# Fitting a minibinder to a viral IF2/IF5 domain protein

A leucine projects from a helix of the target, and the third and fourth helices of an 88-residue minibinder close around it. The target is a translation initiation factor IF2/IF5 domain-containing protein from Megamimivirinae.

Target sequence: MSQYPYSYDDMLYKLHVTKSAEDNYTKINLPAINVSRKNKLSIISNFFAYSEKLNRKKEDIADFFKRETGVANSINNQDQLIIQGNFNETKCETIMKNYIKQFVMCKQCKGLNSVLVKEDGLTYMECKQCLAKTSMGKI

Starting binder sequence: SNYLYNKFKSMTLDELAKHLDEFSKRVKKAKKVTRENMMEFLMMEDVFDEMVEKKNGGKMNELDMKIFFKFMKLAGYILKKLEEQKNQ

Folding the sequences together gives this model.
């Protein structure tokens, strides 16, 4: 039996998984979030780019922003996210990065190429890179 | 025993972040990366993940995100160094 929690090969694997998260962020080439503010609204002008690159419904991302900001939002006909209130680029970037970590990044391989699927009333993340299926519970 | 894991688990997030910075300097000055260095790195990462999960259900603030990316960059350094050691 091993005297360590991890064998050498397990440690190499785990280090590679941690390293690959950085590589996957670089490969997907997510643009910096652009926020313009008008009256009492904050507009993420390049919101569509995140829906496209993350392979997620824009409505799902918008629902996450609603939960995190605690205020209403809508998506206009230019696919920009319009948030009630004043939210700067730093706050929006943090919210988006948390969305990616929680709902896009594979828990096993840290890949960003994944989909959400529903089975028997529960939601799972299915990674297209390593084929892992991770329970997301009720979201 | 997992003495080192338990030591990290008893730390605050700020203490763990400081230890990660000191560990990074120590590893970058050393002639080679050891198996013990690899284990220490992974135990710190496991503890960090647990702290973030416990604190906010896995939601990360700006500081947490900075630490998260530090782990990713240092893993890259360690892997590069291990490859260089293999070729000597």
């Amino acid at each position: 039996m091993s005297q360590y929690p991890y064998s050498y090969d397990d440690m190499l694997y785990k280090l590679h998984v941690t390293k690959s998260a950085e590589d996957n962020y670089t490969k997907i080439n997510l643009p910096a979030i652009n926020v313009s503010r008008k009256n009492k609204l904050s507009i993420i002008s390049n919101f569509f780019a995140y829906s496209e690159k993350l392979n997620r419904k824009k409505e799902d991302i918008a629902d996450f922003f609603k939960r995190e900001t605690g205020v209403a939002n809508s998506i206009n006909n230019q696919d920009q996210l319009i948030i009630q209130g004043n939210f700067n680029e730093t706050k929006c970037e943090t919210i988006m990065k948390n969305y990616i970590k929680q709902f896009v990044m594979c828990k096993q391989c840290k890949g960003l190429n994944s989909v959400l699927v529903k089975e028997d009333g529960l939601t799972y993340m299915e990674c297209k890179q390593c084929l892992a299926k991770t329970s997301m519970g009720k979201i | 025993s997992n003495y080192l894991y338990n030591k990290f688990k008893s730390m605050t997030l700020d203490e763990l972040a400081k230890h990660l910075d000191e560990f990074s300097k120590r590893v970058k000055k050393a002639k080679k990366v050891t198996r013990e260095n690899m284990m220490e790195f992974l135990m710190m990462e496991d503890v960090f993940d647990e702290m973030v999960e416990k604190k906010n259900g896995g939601k990360m603030n700006e500081l947490d995100m900075k630490i998260f990316f530090k782990f990713m960059k240092l893993a890259g350094y360690i892997l590069k160094k291990l490859e260089e050691q293999k070729n000597q």

Every binding verdict here is computed from a predicted structure, and nothing is measured. Each variant is made from the working design, the best so far, and compared with it. Target residues are marked as such, and all others belong to the binder.

## The contact faces of helices 3 and 4

On helix 3, M39 lies against target Y4, P5, Y6 and M11, while E45 hydrogen-bonds to target T18. How does a variant with M39V and E45Y bind? It is predicted to bind more weakly than the starting design. V39 loses target P5 and Y6, and Y45 only grazes target T18. Valine is probably too short to cover this patch, though the missing hydrogen bond may matter as much.

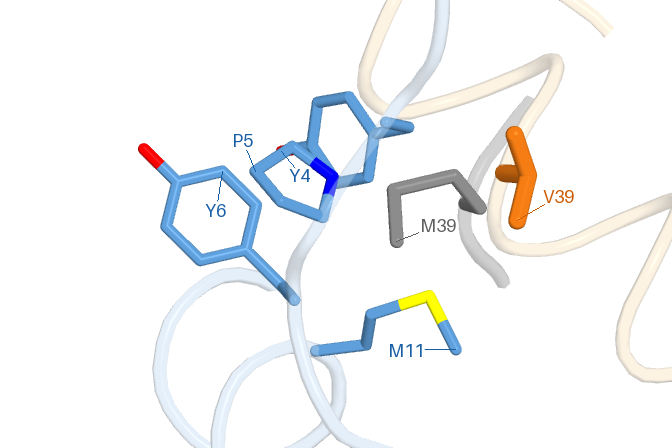
M39V beside target Y4, P5, Y6 and M11, with the old side chain gray, the new one orange and target residues blue. Throughout, dashed lines are the polar contacts of just the one model drawn; only those that persist from model to model count as bonds in the text.

Loop residue K59 forms a salt bridge with target E68, and L79 on helix 4 rests on target L15, H16 and K19. Would K59A with L79R beat the working design? Probably not; it is predicted to fall short. Alanine gives up the salt bridge, and R79 loses target K19, perhaps because both are positively charged.

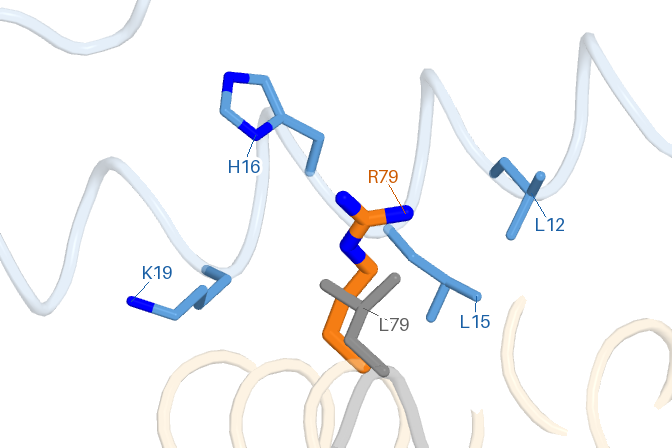
L79R with target L12, L15, H16 and K19.

On helix 4, F69 leans on target Y25 and K73 just brushes target E22. Is F69M with K73Y beneficial, detrimental or neutral? Detrimental, in the prediction. M69 leaves target Y25 and scarcely reaches target K97, while Y73 remains marginal. The loss of a contact between aromatic rings is a plausible cause.

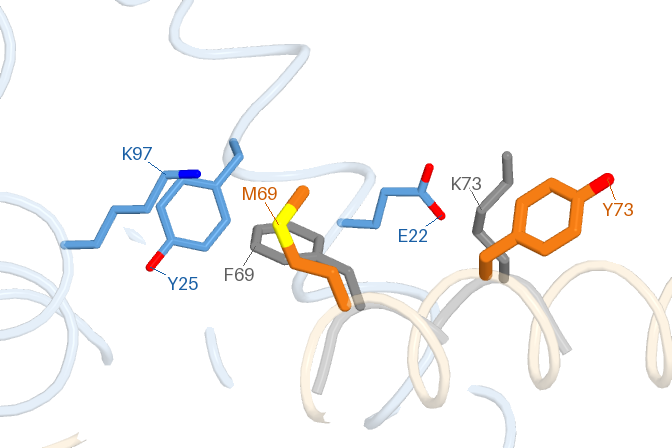
F69M and K73Y with target E22, Y25 and K97.

E45 bonds to target T18, and M65 on helix 4 lies along target K97 and N98. Do E45K and M65L make the binder less effective? Yes, it is predicted to be less effective. L65 shifts to target T94 and K97, and K45 makes no hydrogen bond to the threonine. Unlike glutamate, lysine cannot accept one from a hydroxyl, which may explain part of the decline.

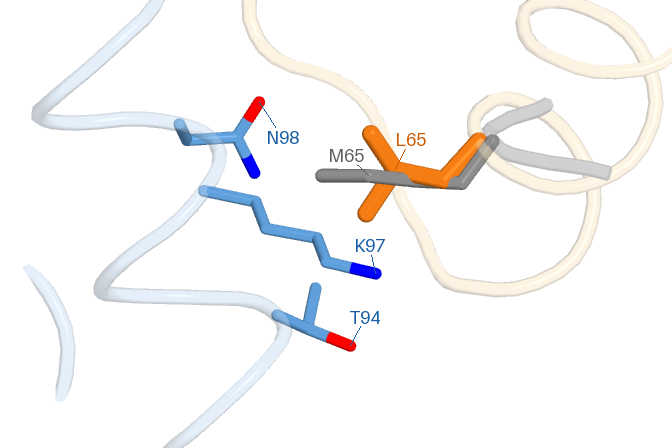
M65L with target T94, K97 and N98.

L42 on helix 3 sits among target Y6, M11 and K14, a turn away from E45 and its bond to target T18. Would L42I with E45V be worth keeping? No, predicted binding declines. I42 keeps the same partners and D46 gains a salt bridge with target K14, but valine's side chain cannot hydrogen-bond. That missing bond is again a suspect, and the starting sequence remains the working design.

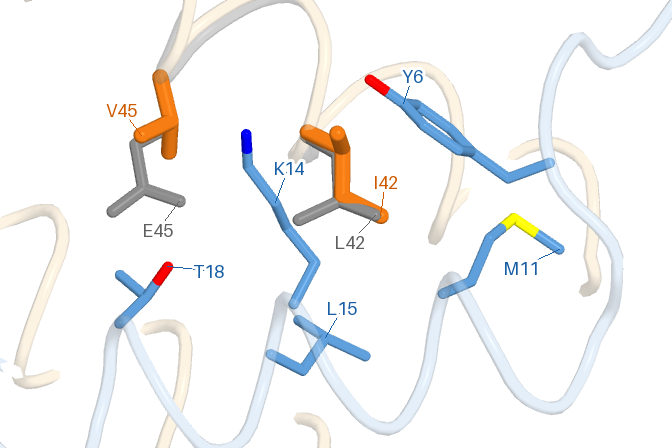
L42I and E45V with target Y6, M11, K14, L15 and T18.

## Along helix 4 to target E22

L63 and D64, near the beginning of helix 4, make no lasting contact with the target. How does the variant with L63F and D64E compare? It is predicted to bind more tightly and becomes the working design. The contacts do not explain this, since neither new residue settles on the target. Glutamate suits helices better than aspartate, so an effect on the binder's own structure is possible.

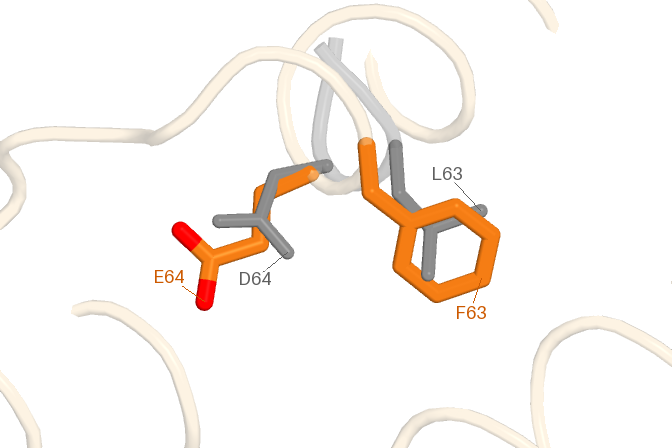
L63F and D64E, with no target residue near enough to draw.

R35 on helix 3 touches target Y8 and M11, and M72 on helix 4 touches target A21, E22 and Y25. Would R35K with M72S outdo the working design? Most likely, yes; the predicted gain is large, and both changes are carried forward. K35 keeps arginine's partners, while S72 hydrogen-bonds to the target backbone at T18, K19 and E22. F41 now meets target T18, F68 target A21, and F69 target E22. The small serine may let the helices nestle together, although the pairing prevents giving it sole credit.

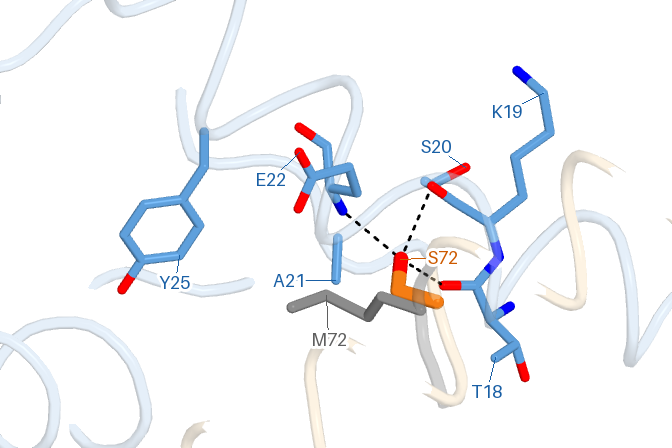
M72S with target T18 through E22 and Y25.

S72 now holds the target backbone, and L79 still rests on target L15, H16 and K19. Is S72E with L79M helpful, harmful or neutral? Very harmful, by the prediction. M79 keeps leucine's partners, but E72 lies against target A21 and E22 without the backbone bonds, and the contacts just gained by F41, F68 and F69 disappear. A longer, negative side chain probably fits poorly beside the target's own glutamate.

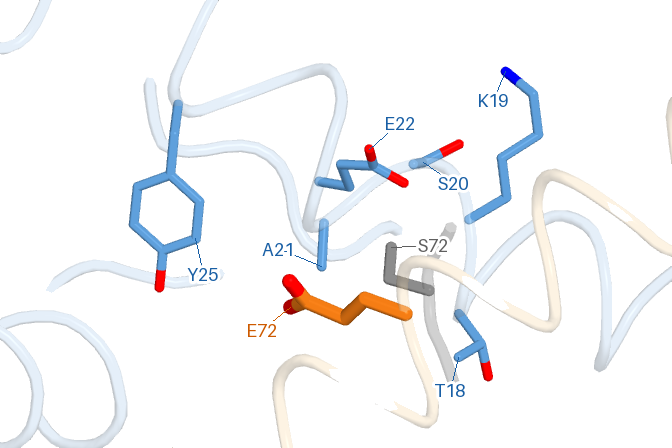
S72E with target T18 through E22 and Y25.

## Side chains facing target A21, Y25 and K97

Y5 on helix 1 touches target Y4, and F68 on helix 4 covers target A21. Do Y5F and F68M make the binder less effective? Yes, far less effective in the model. Neither new residue holds a steady contact with the target. Flexible methionine may be a poor substitute for a broad ring, though losing the hydroxyl of Y5 could also contribute.

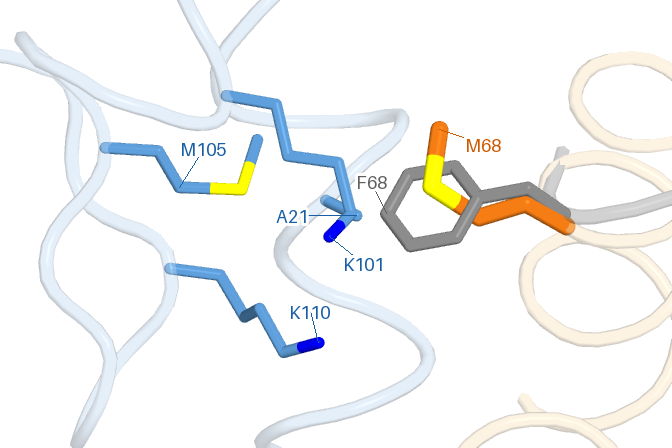
F68M with target A21, K101, M105 and K110.

E45 bonds to target T18, while F69 now spreads across target A21, E22 and Y25. Would E45H with F69V be worth adopting? No, predicted binding drops sharply. H45 touches the threonine without bonding to it, and V69 hardly reaches target E22. The variant probably pays for both a lost polar contact and an uncovered surface.

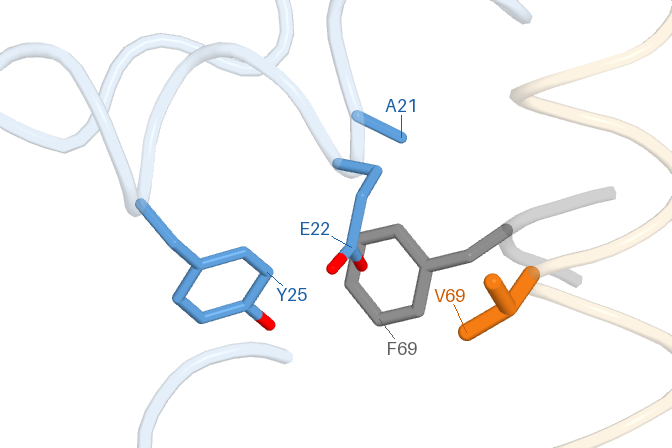
F69V with target A21, E22 and Y25.

In the working design, M65 rests only on target K97. How does the M65F variant bind by comparison? It is predicted to bind more tightly and becomes the new working design. F65 spans target T94, K97 and N98. This change comes alone, so the gain is its own. The flat ring likely covers the carbon-rich parts of these polar side chains better than methionine does.

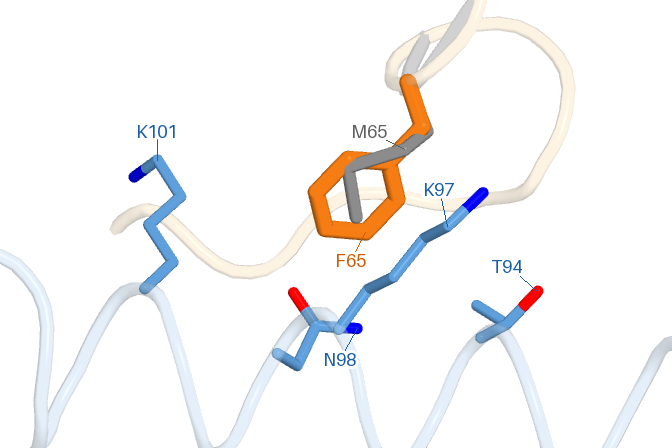
M65F with target T94, K97, N98 and K101.

## The target stretch from Y4 to Y25

S72 bonds to the target backbone, and G76, a turn further along, only skims target K19. Would S72L with G76D beat the working design? Probably not; they are predicted to be about even, and neither change is kept. L72 trades the hydrogen bonds for packing against target T18, A21, E22 and Y25. D76 forms a salt bridge with target K19 but sits near the like charge of target D23. The new packing and salt bridge may offset what serine supplied.

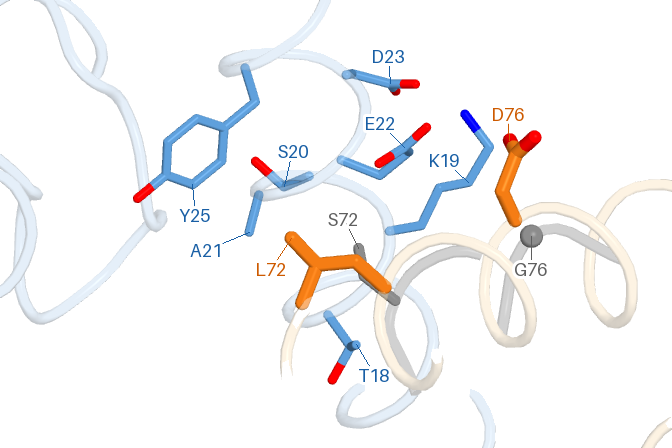
S72L and G76D with target T18 through D23 and Y25.

On helix 4, F71 grazes target T18 and L82 grazes target Y8 and L12. Is F71Y with L82E beneficial, detrimental or neutral? Neutral in the prediction, so the working design stands. Y71 stays marginal, while E82 hydrogen-bonds to target Y8 and touches target L12. I78 loses target L15, which may cancel any benefit.

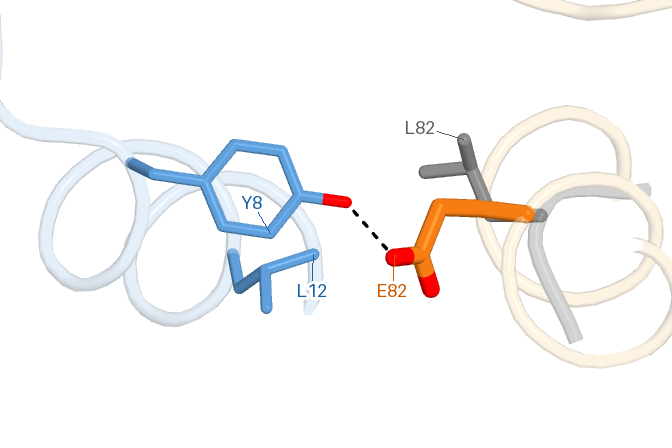
L82E with target Y8 and L12.

Y5 lies against target Y4. Does Y5H make the binder less effective? No, it is expected to be about equally effective, and Y5 stays. H5 has no stable target contact, and D46 loses its hydrogen bond to target Y4. These contacts appear dispensable, which points toward F68M as the costlier partner of Y5F earlier.

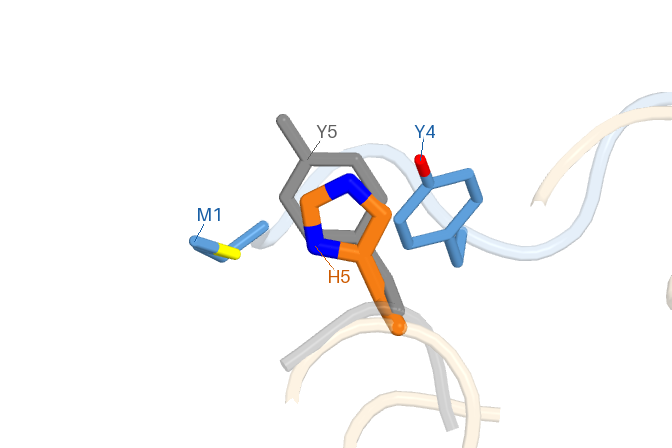
Y5H with target M1 and Y4.

At opposite ends of helix 4, E62 touches target T90 and L79 touches target L15, H16 and K19. Would E62Q with L79V be worth keeping? Not especially; predicted binding barely moves, and the pair is left out. Both new residues retain their partners, suggesting that neither the charge at 62 nor leucine's full length at 79 is essential.

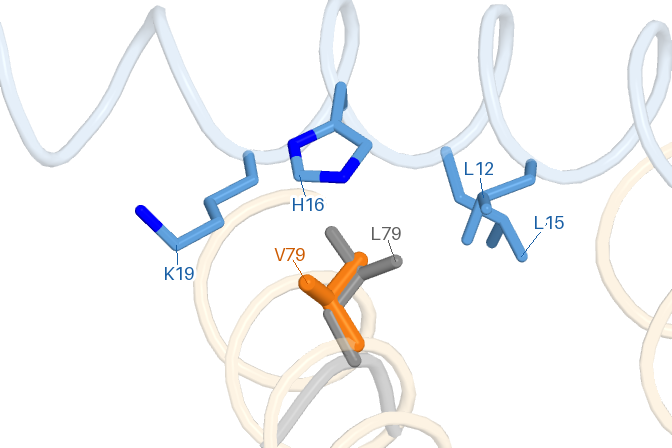
L79V with target L12, L15, H16 and K19.

S72 hydrogen-bonds to the backbone of target T18, K19 and E22. How does a variant with S72N alone bind? More weakly than the working design, the model predicts. N72 still touches target E22, but the bonds vanish, F68 leaves target A21 and F69 leaves target E22. Polarity alone seems insufficient, and the amide is probably too large to sit where the hydroxyl does.

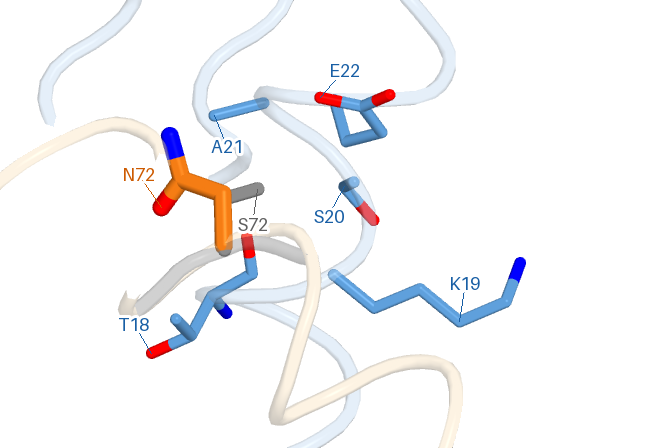
S72N with target T18 through E22.

K35 lies along target Y8 and M11. Would K35M outperform the working design? Probably not; the two are predicted to be about level, and K35 stays. M35 meets the same residues, as arginine does in the starting design. This contact likely depends on a long carbon chain more than on charge.

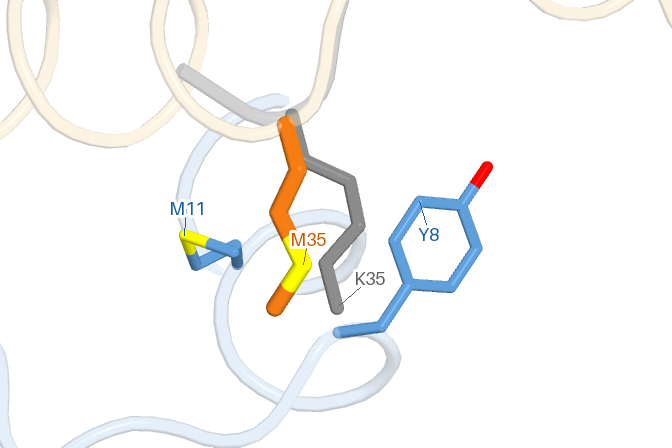
K35M with target Y8 and M11.

## The whole interface

The best design overall is the M65F variant, which also carries R35K, L63F, D64E and M72S. It is predicted to bind far better than the start, with a confidently modelled interface.

Final binder sequence: SNYLYNKFKSMTLDELAKHLDEFSKRVKKAKKVTKENMMEFLMMEDVFDEMVEKKNGGKMNEFEFKIFFKFSKLAGYILKKLEEQKNQ

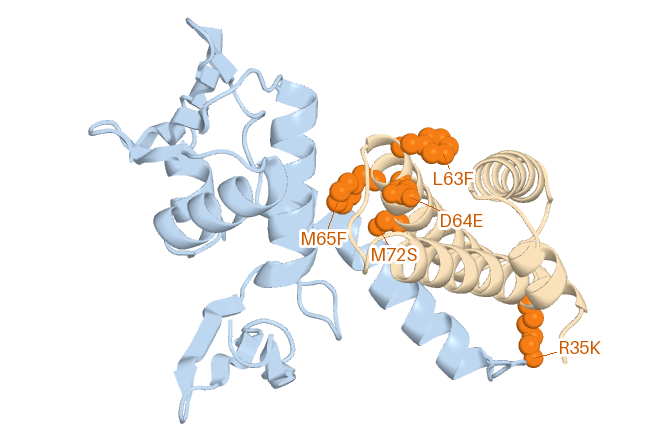
The final complex, with the target pale blue, the binder pale orange and side chains that differ from the start as orange spheres.

What does this target want from a binder? The predictions favor a hydrophobic face over target Y6, M11 and L15, supplied by M38, M39, F41 and L42 on helix 3 and A75, I78 and L79 on helix 4. They also favor phenylalanine at 65 against target T94, K97 and N98, and probably at 68 and 69 against target A21, E22 and Y25.

Among polar contacts, they favor serine at 72 to reach the target backbone, although leucine paired with G76D does about as well. Glutamate appears preferred at 45 for its bond to target T18, and lysine at 59 may help through target E68, but both are changed only in pairs. Position 35 accepts a long side chain with or without charge, and 79 tolerates valine.

The predictions argue against asparagine at 72 and, on the evidence of paired changes, against glutamate there, shortening M39, replacing E45 or removing the rings at 68 and 69.